A phenylalanine flanked by tyrosines is the most distinctive residue of this site, which lies on a betaproteobacterial HicB family antitoxin from a type II toxin-antitoxin system. Nearby are exposed strands and several acidic side chains. A 75-residue minibinder meets this surface with two helices.

Target sequence: MYYPAQFTPAKEGGFVVTFRDLPEAITQGDNLTEAREMAVDVLLSTINFYLEEKYPVPLPSQAQEGEQLIKLPTSISAKVLLLNEMLNQEIGKVKPKTIK

Starting binder: SNLSRNQDWVVRLADAMDDTIDRFGAGELTPLIFKIATKLFKTQMRRIGKKSNAKDRRFLLRTFRRVMRRVRAYQ

All structures and binding effects here are computed, so treat them as plausible estimates rather than measurements. Each candidate is built on, and compared with, the best design so far, called the template.

## Candidate 1: R12G

Binder R12, in helix 1, rests against target V16. For R12G, the predicted direction of binding is downward. No reliable pose emerges, but glycine presumably gives up that contact and loosens the helix.

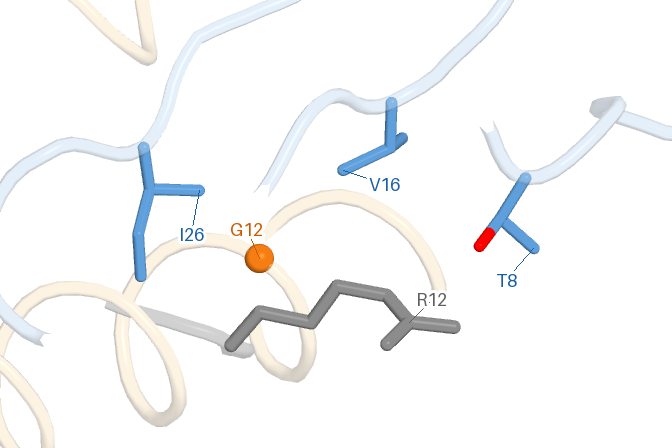
R12G laid onto the earlier pose near target T8, V16 and I26, with the old side chain gray, the new orange and target residues blue. Each close-up shows one of several predicted models, with close polar atoms joined by dashes; only those that persist from model to model count as bonds in the text.

## Candidate 2: R12I

The same arginine beside target V16 becomes isoleucine. For this variant, predicted affinity relative to the template falls. Its placement is also uncertain, though hydrophobic bulk seems a poor substitute for arginine. R12 stays.

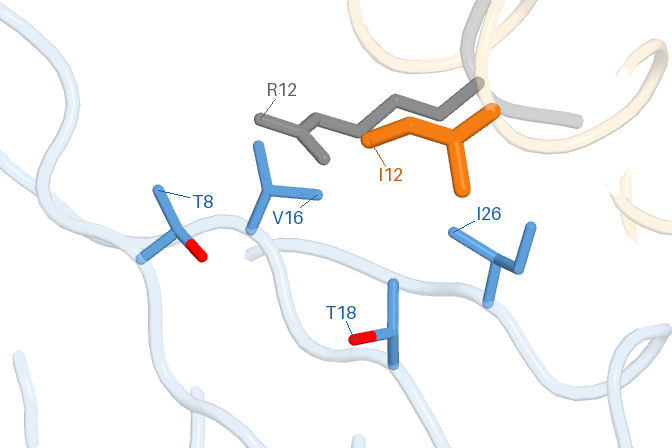
R12I laid onto the earlier pose near target T8, V16, T18 and I26.

## Candidate 3: N2E/T20V/I33Q

Binder N2, in the opening loop, makes a backbone hydrogen bond with target K11. T20 in helix 1 grazes target P23, and I33 in helix 2 lies against target E24. With N2E/T20V/I33Q present, modelled binding appears enhanced, and this becomes the template.

E2 has no lasting contact, V20 brushes target P23 and I26, and Q33 stays against target E24. The pose shifts, bringing binder A16 onto target I26. No single replacement can take the credit.

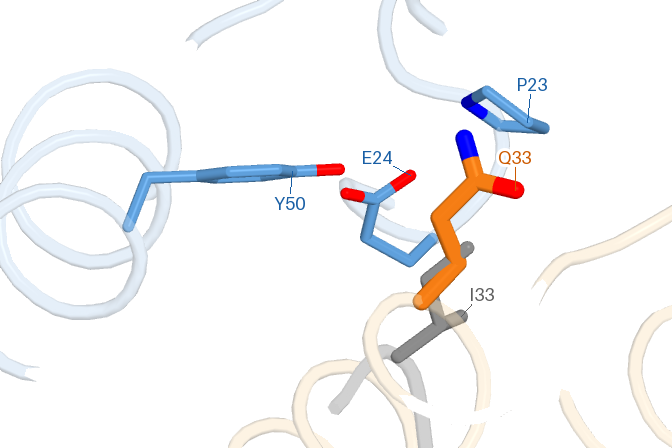
I33Q with target P23, E24 and Y50.

## Candidate 4: A37T

Binder A37, in helix 2, sits against target E24. When A37T is applied, binding is expected to weaken, so alanine remains. There is no dependable pose to inspect; a branched side chain may fit poorly here.

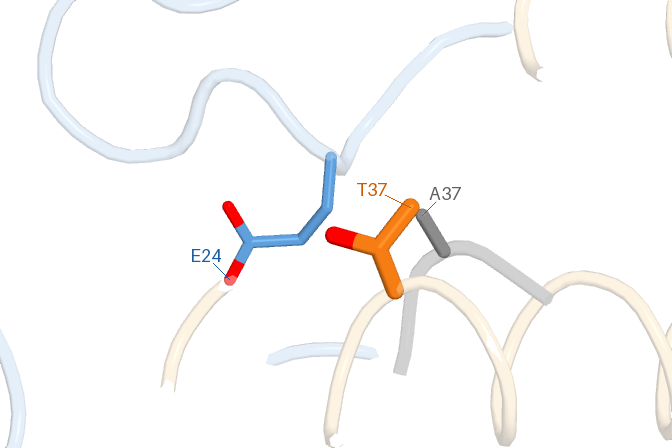
A37T with target E24.

## Candidate 5: R23M

Binder R23, in helix 1, only skims target P23. With R23M, predicted binding heads sharply downward. The variant cannot be placed reliably, and so light an original contact does not explain the loss.

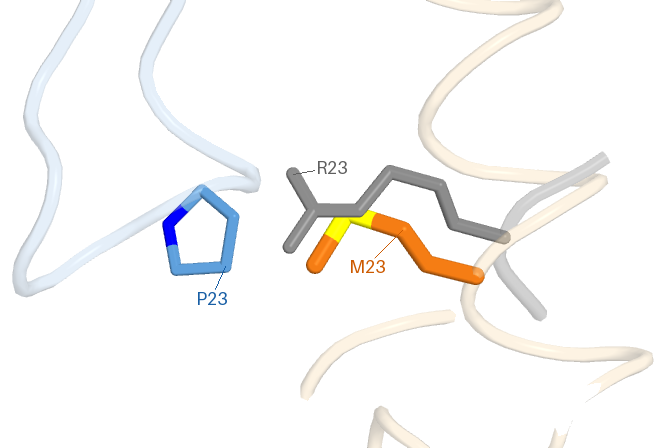
R23M with target P23.

## Candidate 6: R23E

R23E reverses the charge of the same residue bordering target P23. For this variant, computed affinity falls, again without a trustworthy pose. Positive charge may suit this acidic target, although charge alone cannot explain why methionine fares worse than glutamate. R23 stays.

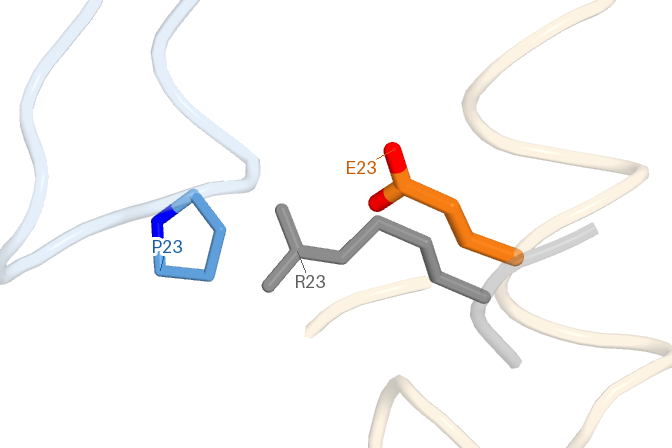
R23E with target P23.

## Candidate 7: T43I

Binder T43, in helix 2, has no consistent partner. In the presence of T43I, predicted binding appears enhanced, and the replacement is kept. Isoleucine reaches target F49, probably adding hydrophobic contact with the ring.

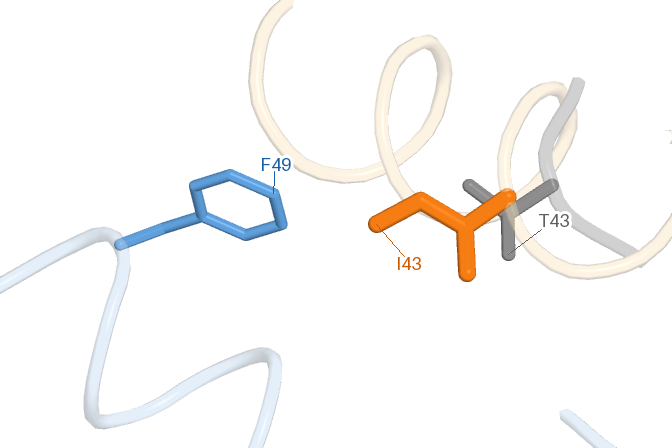
T43I with target F49.

## Candidate 8: W9R

In the current template, W9 in helix 1 hydrogen-bonds to target D30. When W9R is applied, binding is expected to strengthen greatly, giving a new template.

R9 lies along target Q28 and forms salt bridges with target D30 and E34. Binder R12 gains contact with target G14 and a hydrogen bond to target Q28, while binder M17 meets target I26. A flexible cation likely suits this acidic patch better than an indole does.

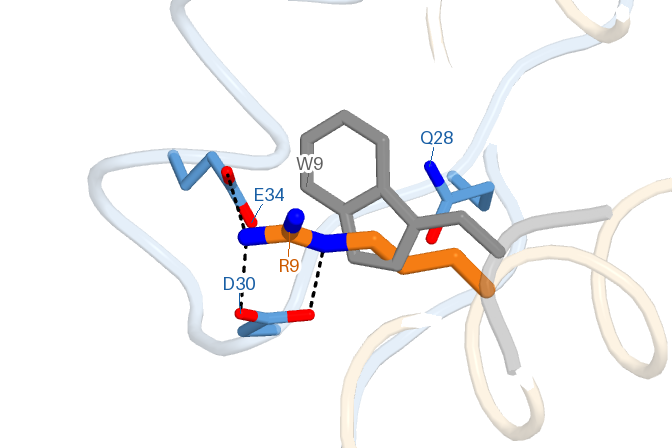
W9R with target Q28, D30 and E34.

## Candidate 9: V20K

Binder V20 now rests on target I26. For V20K, the predicted direction is steeply downward, so valine stays. Lysine hydrogen-bonds to the backbone of target P23 and touches target E24, while binder R12 and M17 lose packing. The new contacts apparently cannot repay the lost hydrophobic cover on target I26.

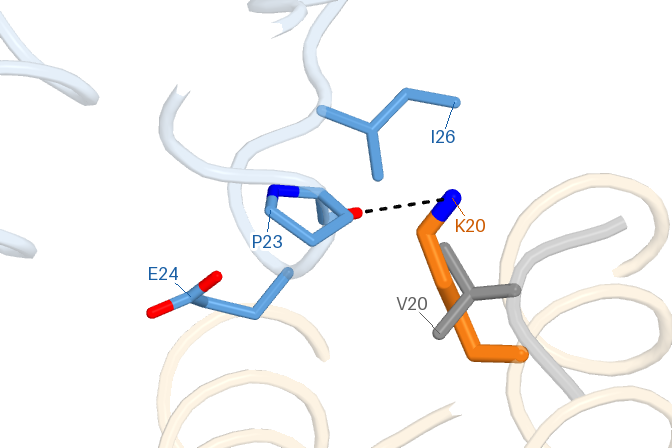
V20K with target P23, E24 and I26.

## Candidate 10: A16V/L32T/I36E

Binder A16, in helix 1, touches target I26. In helix 2, L32 meets target Y50, E53 and Y55, and I36 meets target E24, F49 and Y50. For the A16V/L32T/I36E variant, predicted affinity falls far below the template's.

The new valine touches target V16 and I26, T32 meets target F49, and E36 retains target E24 and F49. Losing the tyrosine contacts and placing an acid beside target E24 are plausible causes, though the replacements are not tested separately.

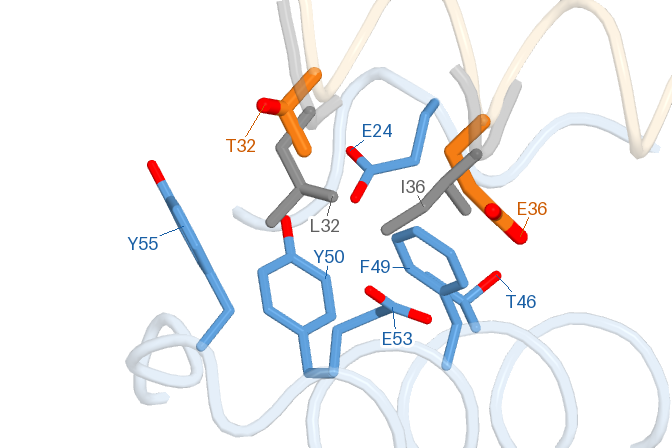
I36E and L32T with target E24, T46, F49, Y50, E53 and Y55.

## Candidate 11: D8P/R12E/K39Y

Binder D8 in helix 1 touches target E12, and K39 in helix 2 touches target F49. Binder R12 now spans target A10, E12, G13 to V16 and Q28 to D30, with packing, hydrogen bonds and a salt bridge. With D8P/R12E/K39Y present, modelled binding appears diminished, and the template stands.

The pose shifts. P8 touches target K11 and E12, Y39 keeps target F49, and the new glutamate retains only target A10 and V16. Losing the arginine network probably hurts, but proline may also disturb the helix.

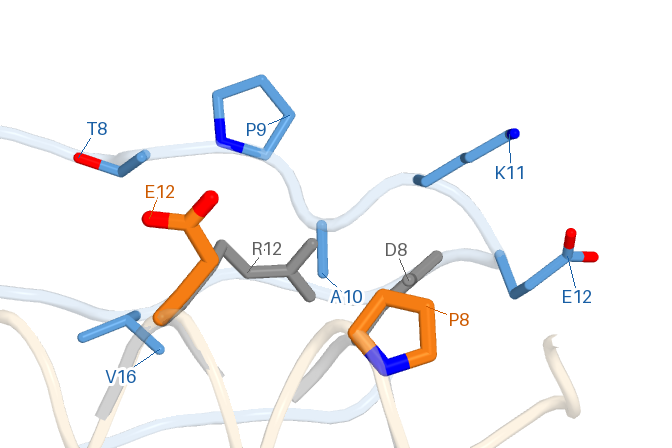
R12E and D8P, with the old binder laid onto the new pose, near target A10, K11, E12 and V16.

## Candidate 12: R12S

Here only binder R12 changes, with its network stretching from target A10 to D30. When R12S is applied, binding is expected to weaken. Serine hydrogen-bonds to target E12 and touches target Q28, but the bridge to target D30 disappears, as does binder R9's bridge to target E34. Arginine's reach and charge both seem useful, and it stays.

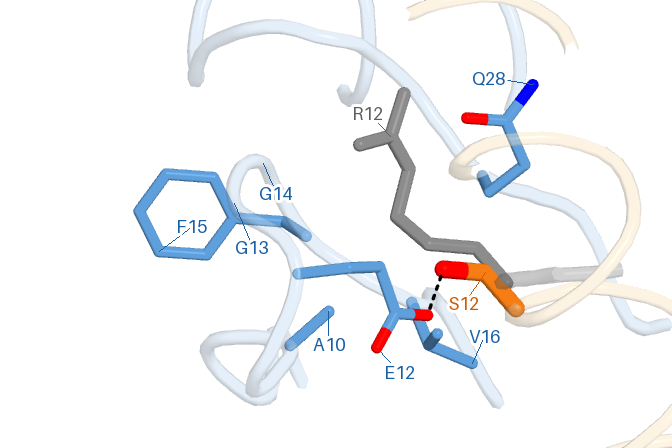
R12S with target A10, E12 to V16, and Q28.

## Candidate 13: R23K

R23K preserves the charge of the binder residue that grazes target P23. Predicted binding moves in neither direction, and the template is unchanged. Lysine finds no steady partner, and binder Q33 loses target P23. Set beside methionine and glutamate, this suggests that positive charge matters more here than direct contact.

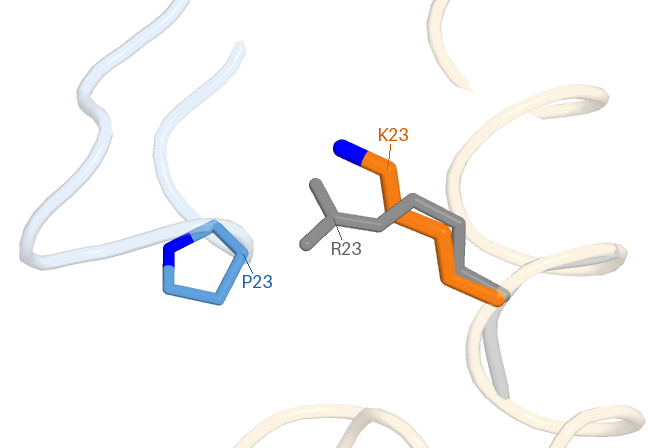
R23K with target P23.

## Candidate 14: Q44Y

Binder Q44, in helix 2, hydrogen-bonds to target T27 and the backbone of target I26. For the Q44Y variant, computed affinity stays about level, so glutamine remains. Tyrosine lies against target T27, M38 and V42, and hydrogen-bonds to target D41 and the V42 backbone. This looks like an even trade.

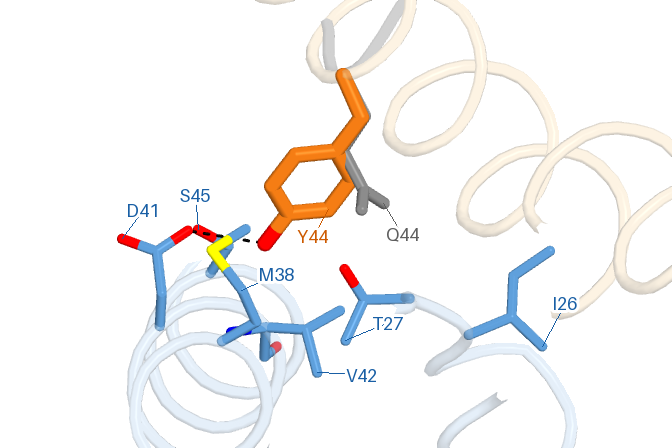
Q44Y with target I26, T27, M38, D41, V42 and S45.

## Candidate 15: K35L

Binder K35, in helix 2, forms a salt bridge with target E53. In the presence of K35L, predicted binding appears essentially unaffected, and the replacement is not kept. Leucine makes no lasting contact, and binder L32 also loses target E53, so these interactions seem dispensable.

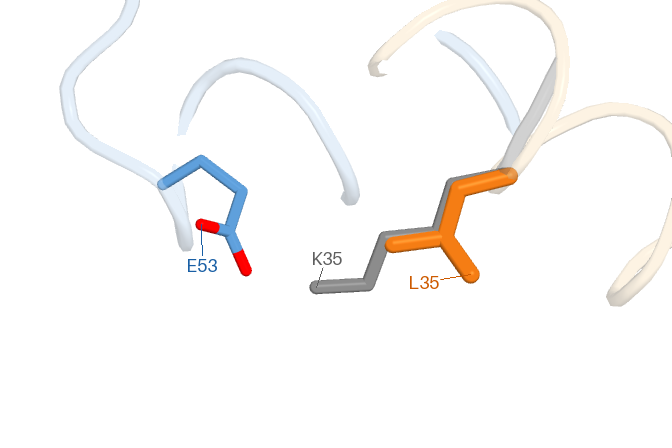
K35L with target E53.

## Candidate 16: R12H/A16W/I36N

Binder R12 holds its network around target Q28, A16 touches target I26, and I36 meets target E24, F49 and Y50. When R12H/A16W/I36N is applied, binding is expected to weaken greatly.

H12 keeps only target E12 and V16, and W16 spreads over target E24, A25 and I26. N36 gains hydrogen bonds to target E24 and the T46 backbone but loses target Y50. Binder M17 and V20 leave target I26, perhaps displaced by tryptophan, though any of the three replacements could contribute.

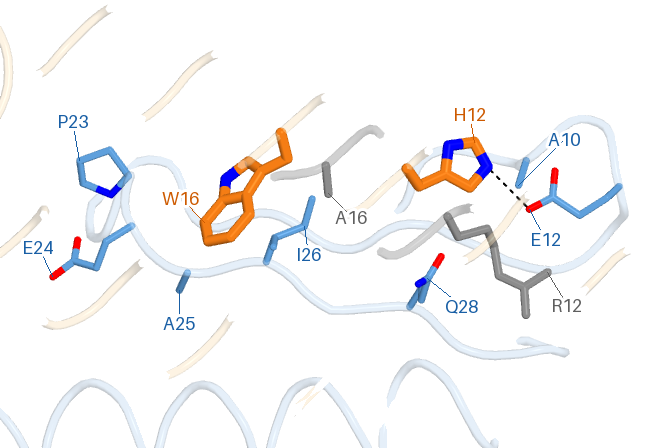
R12H and A16W with target A10, E12, P23 to I26, and Q28.

## Candidate 17: L13F/K39R/L40Y

Binder L13, in helix 1, lightly contacts target I26 to Q28. In helix 2, K39 touches target F49, and L40 touches target V42 and F49. For L13F/K39R/L40Y, the predicted direction is sharply downward.

F13 meets target T27 and Q28, R39 adds a salt bridge to target E52, and Y40 hydrogen-bonds to target T27 and D41 while leaving F49. Binder R12 and M17 lose packing. The combined bulk may unseat helix 1 despite the added contacts.

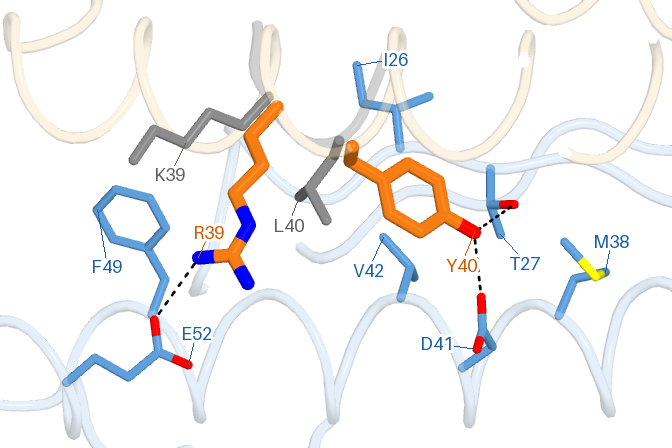
L40Y and K39R with target T27, D41, V42, F49 and E52.

## The resulting design

Candidate 8 ranks best overall. It carries N2E/W9R/T20V/I33Q/T43I, has a confidently modelled interface, and is predicted to bind far better than the start.

Final binder: SELSRNQDRVVRLADAMDDVIDRFGAGELTPLQFKIATKLFKIQMRRIGKKSNAKDRRFLLRTFRRVMRRVRAYQ

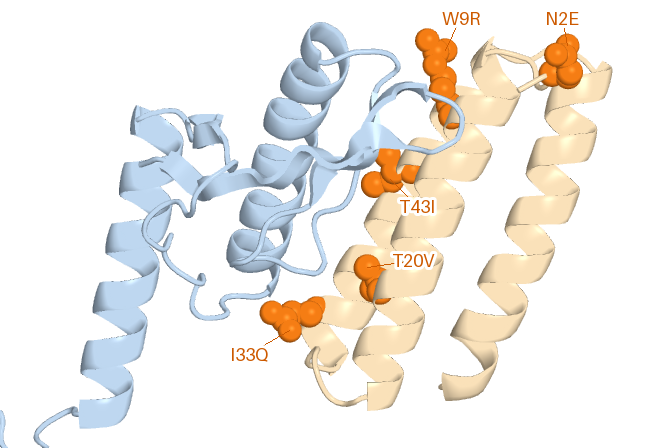
The whole final complex, with the target pale blue, the binder pale orange and side chains that differ from the start as orange spheres.

## What this target wants

On helix 1, the predictions favor arginine at position 9, facing target D30 and E34, and at 12, reaching across the target's strands. They also favor a positive residue at 23 and modest hydrophobic side chains at 16, 17 and 20 over target I26.

On helix 2, they favor alanine over threonine at 37, and isoleucine at 43, although its contact with target F49 is not a steady feature of the final model. Aliphatic residues at 32, 36 and 40 appear to suit target F49, Y50 and Y55, on the evidence of combined replacements only. Positions 35 and 44 each tolerate the alternative tried.

The predictions argue against replacing R12, putting lysine at 20 or removing the positive charge at 23. More tentatively, they disfavor polar residues at 32 and 36, and bulky rings at 13, 16 and 40 that may gain local contacts at their neighbors' expense.